Designing a minibinder against a Pseudomonas DUF2513 domain-containing protein

The starting design was a helical, 90-residue minibinder that rested three helices against a DUF2513 domain-containing protein from Pseudomonas.

Target: MQRSETVAKTILELIIKHDGDGTGVFRSDLYSFAERELPRSLVQGDMAATVDYHLYLLEDAGFVNMVMGETEAEDESEDEDAMDSDYFMLTWAGHDYLDNK

Starting design: VSKKSLKGLSAEEKRKELYRILRKKYGKKDARFLLLLGLPAIAQGAEDLIAILRFIARLYEKNKEKYIKKYQVSADVGEEEMEELIKELQ

Predicted structure:
Amino acid sequence: MQRSETVAKTILELIIKHDGDGTGVFRSDLYSFAERELPRSLVQGDMAATVDYHLYLLEDAGFVNMVMGETEAEDESEDEDAMDSDYFMLTWAGHDYLDNK
Amino acid sequence: VSKKSLKGLSAEEKRKELYRILRKKYGKKDARFLLLLGLPAIAQGAEDLIAILRFIARLYEKNKEKYIKKYQVSADVGEEEMEELIKELQ
Repeated sequence: MQRSETVAKTILELIIKHDGDGTGVFRSDLYSFAERELPRSLVQGDMAATVDYHLYLLEDAGFVNMVMGETEAEDESEDEDAMDSDYFMLTWAGHDYLDNK
Repeated sequence: VSKKSLKGLSAEEKRKELYRILRKKYGKKDARFLLLLGLPAIAQGAEDLIAILRFIARLYEKNKEKYIKKYQVSADVGEEEMEELIKELQ
């Protein structure tokens, strides 16, 4: 999958738009928002793969902070769905990146 | 299809299978974190489970001080345990 600056910036803008109280935006919500707002020409494979790849790159670059969703103690069938509850917020550097259009 | 191949699976199905395999060796928190390290390989279309596990091990080892400090990952999530898991799949 190719890194897309357009996808990366769209994800940052979606986090800003939907993080009304500064507590972050859930991974699953970012999938839904991106499905509505990203052009299909920018989707590589499926939407979840496209968003996850760019979330990884943004976190690695220091443009977002990720908080891992809570681990399930008793119900093992829900363990992989815990990724949907990871949440993301912009760092100062992430805002600077967007402002340097 | 061998247990080492993820061919024909969607990215979501690949994530679920990778997590299931990681849980054979790692606790929930560590397995979930290692799954996140595998997402770039899944996104790039990787279909070889062993190759993905080796990618995860290299990425973890390259950055382990950061991951231990920032994400509270266990220090024993090293190549040794990953190599044992890989041997079980071969």

Binder helix 1 offered Arg15, Tyr19 and Arg23 to target Asp52 and Asp79. Helix 2 lay across target Met66, Met68, Met83, Tyr53 and Tyr56, while helix 3 reached target Glu59. All structures and binding effects described here were computed, and none was measured. Each variant was made from, and compared with, the best design so far, called the working design.

Variant 1. R32Q+K66N underperformed in silico and was dropped. Binder Gln32 kept a hydrogen bond to target Asp86 where arginine had formed a salt bridge, and Asn66 lost lysine's salt bridge to target Glu59. Removing positive charge from an acidic surface was a plausible cause.

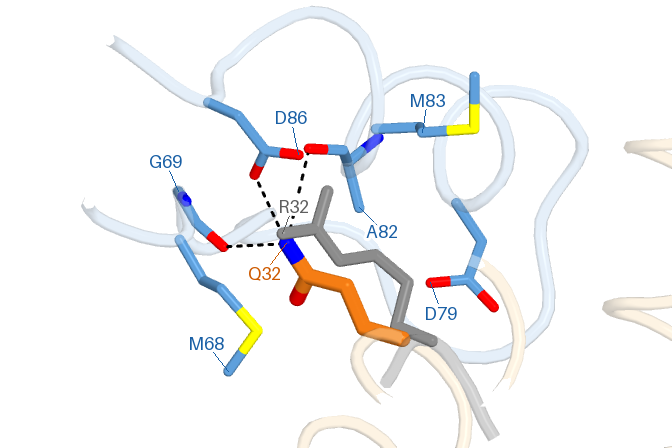
R32Q near target Met68, Gly69 and Asp86, with the old side chain gray, the new one orange and target residues blue. The close-ups each come from a single predicted structure, whose polar contacts are dashed; the text follows the consensus of the predictions, so the two can differ.

Variant 2. K16E+F33Y+L35I was predicted to impair binding and was set aside. The original side chains had rested against target Glu80, Met68 and Met83, respectively. The variant could not be placed reliably, so contacts offered no explanation.

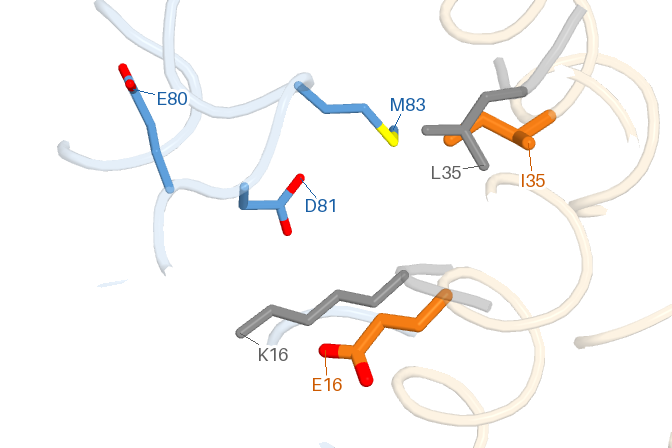
K16E and L35I with target Glu80, Asp81 and Met83.

Variant 3. With K16R+R23K+P40R, predicted binding was reduced, and the working design stood. Binder Arg23 had paired with target Asp79, and Pro40 had sat against target Tyr53 and Tyr56. Arginine might fit that aromatic surface poorly, but no trustworthy binding mode emerged to support this.

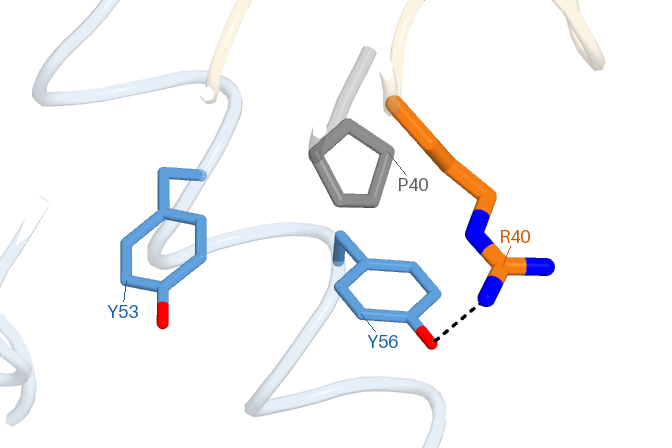
P40R beside target Tyr53 and Tyr56.

Variant 4. A11S+K28L+Y71I weakened the modelled interaction and was discarded. The mutations removed the groups with which binder Lys28 had bridged to target Asp79 and Tyr71 had hydrogen-bonded to target Glu59. The variant's placement was too uncertain to assign a cause.

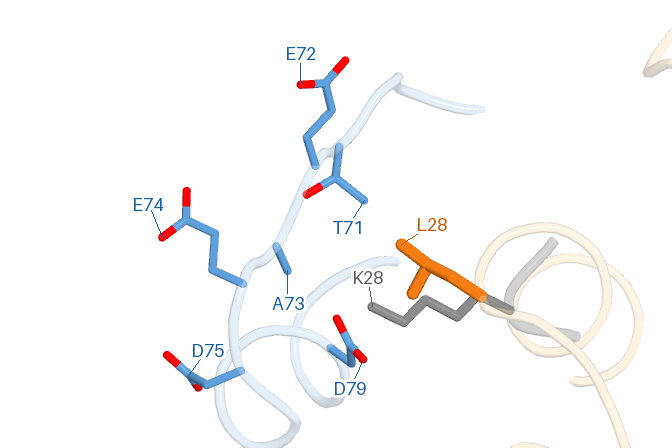
K28L near target Thr71, Ala73 and Asp79.

Variant 5. L36Y outperformed the working design by a wide margin in silico and replaced it. Leucine had touched target Met66, Met68 and Met83, whereas tyrosine lay against target Tyr56 and Met66. The larger ring probably suited this partly aromatic surface better. Binder Arg15 also exchanged its salt bridge with target Asp52 for bridges to Asp81 and Asp84.

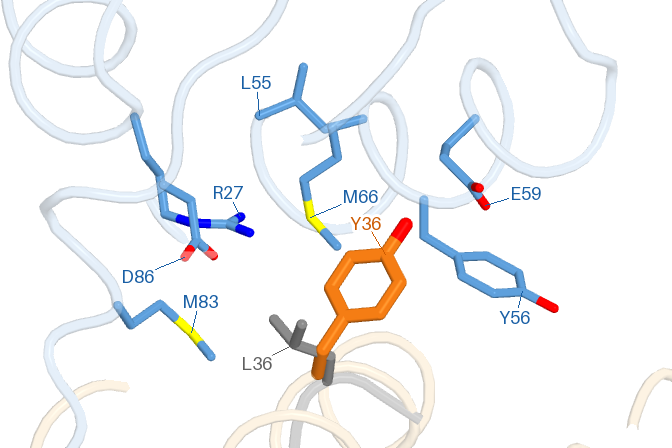
L36Y among target Tyr56, Glu59, Met66 and Met83.

Variant 6. L35G+L49I+K62E was predicted to improve binding, and all three mutations were carried forward. Binder Leu35 had contacted target Asp81 and Met83, while glycine only grazed Met83. Binder positions 49 and 62 made no lasting contact before or after. Helix 1 gained contacts with target Tyr31, Asp46 and Ala49, perhaps because reduced bulk let it settle differently, though no mutation could be credited alone.

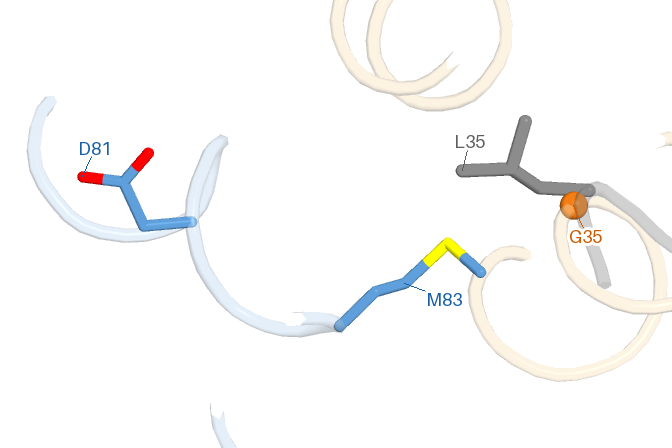
L35G beside target Asp81 and Met83.

Variant 7. Predicted binding fell with L39I+Y71E, so neither mutation was kept. Binder Ile39 retained leucine's contact with target Asp52 but lost Met83. Glu71 gave up tyrosine's hydrogen bond to target Glu59 and its packing against Met66 and Met68. An acid probably made a poor neighbor for Glu59.

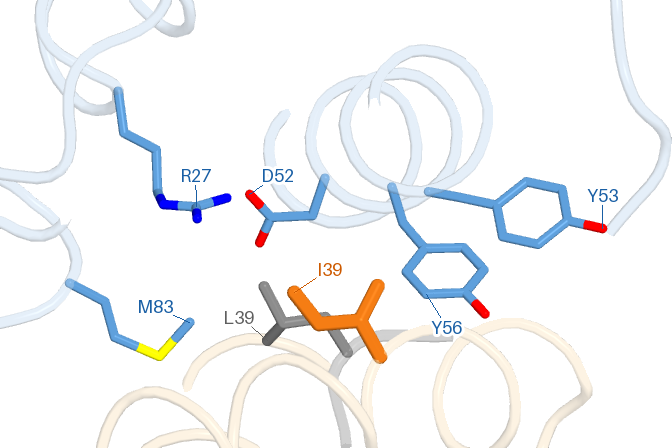
L39I near target Asp52, Tyr56 and Met83.

Variant 8. R23V+Y36R+L59F underperformed badly in silico and was abandoned. Binder Val23 lost arginine's salt bridge to target Asp79. Arg36 gained one to target Asp86, but approached the like charge of target Arg27 and surrendered the contacts with Tyr56 and Glu59 that tyrosine had by then made. Binder Phe59 touched target Tyr56 as leucine had, so the other two mutations were likelier causes.

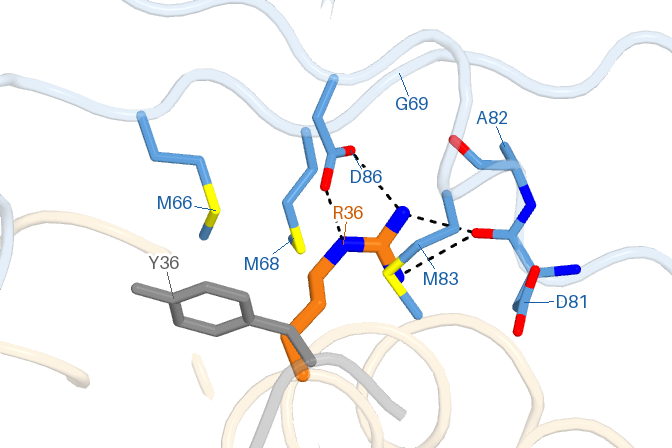
Y36R among target Met66, Met68, Met83 and Asp86.

Variant 9. The modelled interaction got weaker with K16H, and lysine stayed. Binder Lys16 had formed a salt bridge with target Asp81, which histidine scarcely reached. A shorter, mostly neutral side chain presumably served this acidic patch less well.

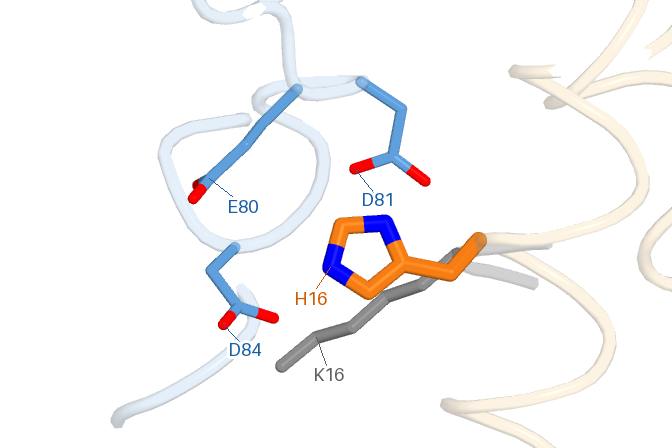
K16H facing target Glu80, Asp81 and Asp84.

Variant 10. Y19F reduced predicted binding and was not adopted. Binder Phe19 still lay against target Asp79 and Glu80, but lost tyrosine's hydrogen bond to Asp79 and its contact with Ala82. Since only a hydroxyl was removed, that hydrogen bond appeared to matter.

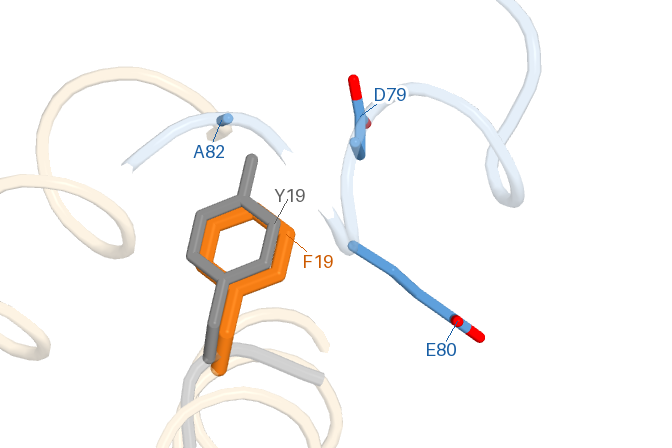
Y19F beside target Asp79, Glu80 and Ala82.

Variant 11. K16Y+K28L+Y36K was predicted to impair binding severely and was rejected. It replaced binder side chains that had bridged to target Asp81, touched Thr71 and packed against Tyr56. Losing Tyr36 was a plausible contributor, but the new contacts could not be modelled with confidence.

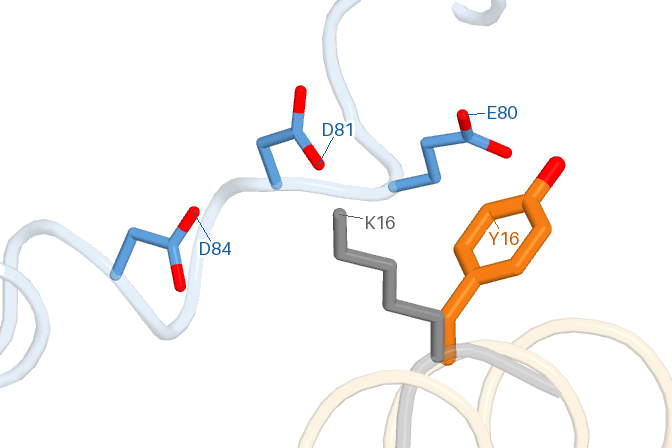
K16Y near target Glu80, Asp81 and Asp84, with the variant overlaid on the working design's pose.

Variant 12. A11S+K28Q strengthened the modelled interaction and became the working design. Binder Ser11 kept alanine's contacts and added a hydrogen bond to the backbone of target Ala49. Gln28 hydrogen-bonded to target Thr71 and Asp79, where lysine had by then only leaned on Thr71. Either polar gain could have helped. A11S had also appeared in variant 4, with different companions and the opposite outcome.

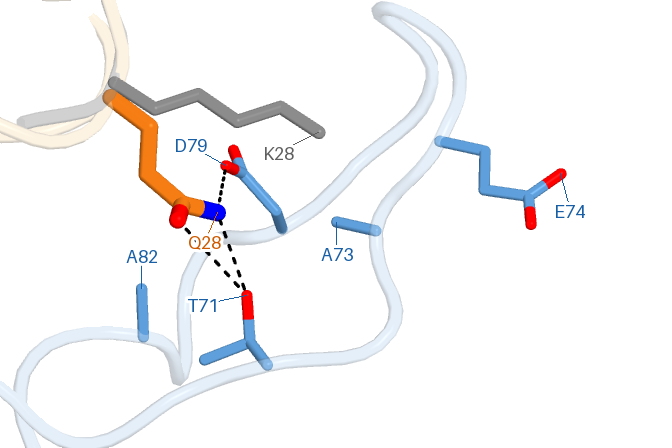
K28Q near target Thr71 and Asp79.

Variant 13. Predicted binding dropped sharply with R15V+Y19L, which was discarded. Binder Arg15 had hydrogen-bonded to target Tyr31 and bridged to Asp84, whereas valine merely brushed Met83. Leu19 held none of tyrosine's contacts with target Asp79, Glu80, Ala82 and Met83. These shorter, nonpolar side chains apparently lacked both reach and hydrogen-bonding groups.

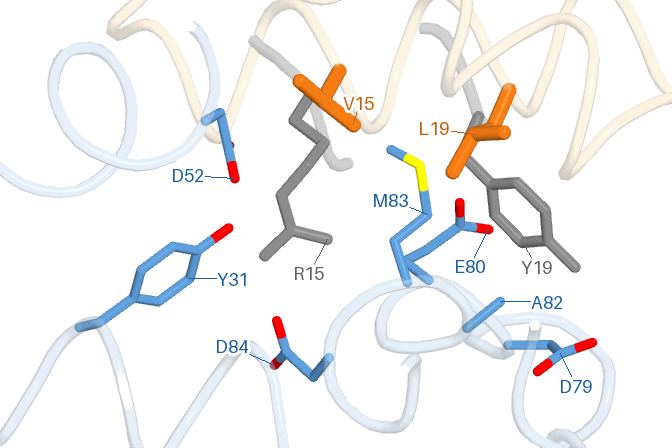
R15V and Y19L with target Tyr31, Asp79, Met83 and Asp84.

Variant 14. Y19D greatly underperformed in silico, and tyrosine was retained. Binder Asp19 made no stable target contact, losing both the ring's packing and the hydrogen bond to target Asp79. The larger penalty than for Y19F suggested that the ring mattered too, or that nearby target acids repelled the aspartate.

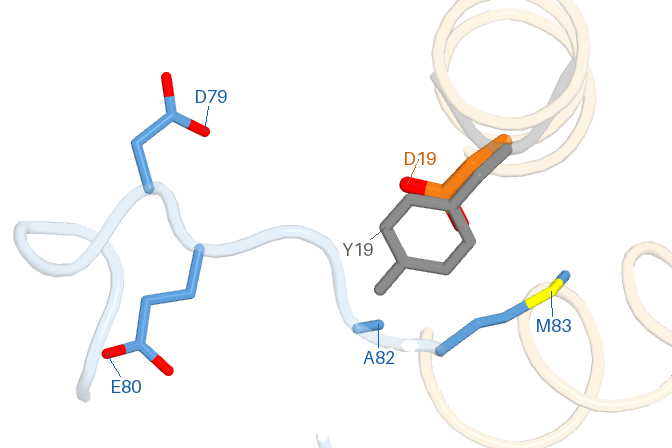
Y19D facing target Asp79, Glu80, Ala82 and Met83.

Variant 15. S10A+R15S+K66A made the modelled interaction much weaker and was dropped. Binder position 10 hardly touched target Asp46 either way. Ser15 lost all of arginine's contacts, and Ala66 lost lysine's salt bridge, by then with target Asp60. As in variant 1, removing two basic side chains probably cost charge complementarity.

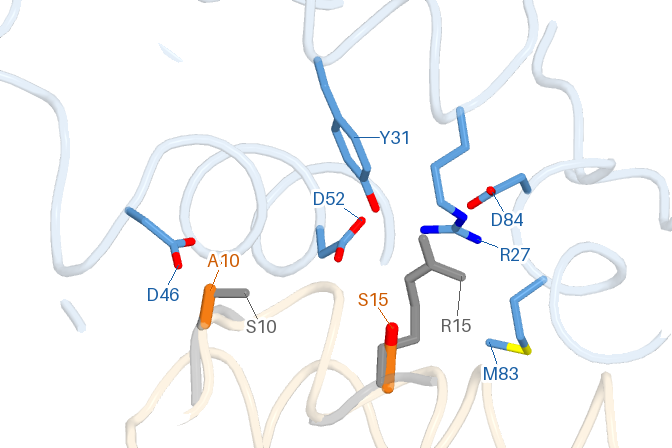
R15S and S10A with target Tyr31, Asp46 and Asp84.

Variant 16. S10V+F33S+G35D was predicted to impair binding greatly and was not kept. Binder Val10 remained peripheral, Ser33 still touched target Met68, and Asp35 pressed against target Met83, which glycine had only skimmed. The binder shifted, and its Tyr19 and Gln28 lost contacts. Added bulk and negative charge at position 35, or the missing ring at 33, might have been responsible.

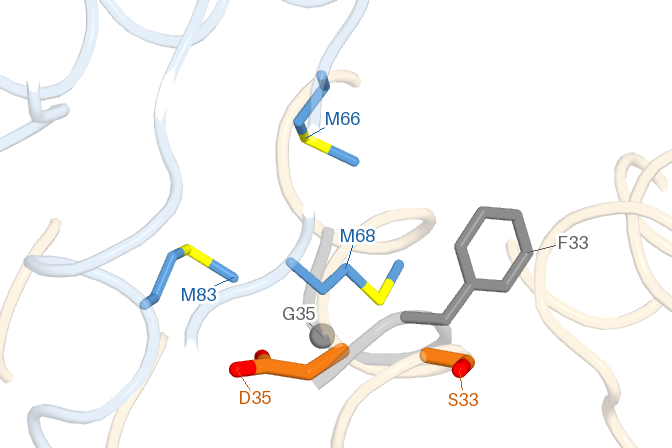
F33S and G35D with target Met66, Met68 and Met83.

Variant 17. With K16D+A43L+Q44N, predicted binding was much reduced, and the working design stood. Binder Asp16 lost lysine's marginal contacts with target Glu80 and Asp84. Leu43 traded alanine's contact with target Met1 for Asp52, while Asn44 kept glutamine's hydrogen bond to Met1 but not its packing. Binder Ser11 lost contacts with target Asp46 and Ala49, perhaps through charge repulsion at position 16 or crowding at 43.

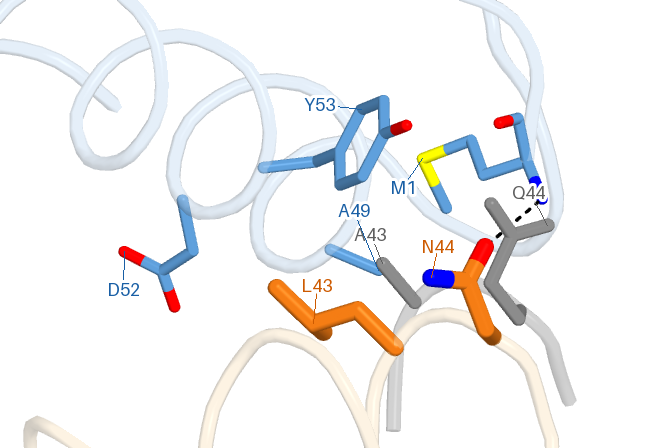
A43L and Q44N near target Met1, Ala49, Asp52 and Tyr53.

The best design overall was variant 12, carrying A11S+K28Q+L35G+L36Y+L49I+K62E. It far outperformed the starting design in silico, and its interface was modelled with confidence.

Final design: VSKKSLKGLSSEEKRKELYRILRKKYGQKDARFLGYLGLPAIAQGAEDIIAILRFIARLYEENKEKYIKKYQVSADVGEEEMEELIKELQ

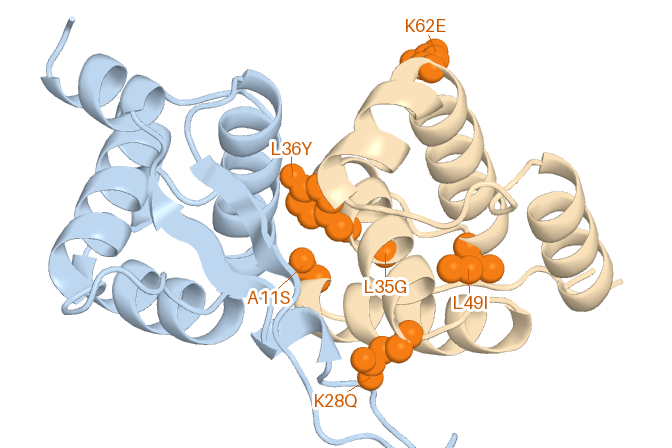
The final complex, with the target pale blue, the binder pale orange and side chains that differ from the start as orange spheres.

The predictions favored a binder that covered the target's methionines and tyrosines while supplying positive charges and hydrogen-bond donors to its acids. Single mutations gave the clearest evidence, supporting binder Tyr36 against target Tyr56 and Met66, Tyr19 with its hydroxyl on target Asp79, and lysine over histidine at binder position 16.

Combined mutations gave less certain support to basic side chains at binder positions 15, 23, 32 and 66, facing target Asp84, Asp79, Asp86 and Asp60, and to Tyr71 beside target Glu59. They also favored neutral hydrogen-bonding residues at binder positions 11 and 28, and little bulk at 35 and 43. The predictions argued against placing acids at binder positions 16, 19, 35 or 71, replacing Tyr36 with a basic residue, and shortening Arg15.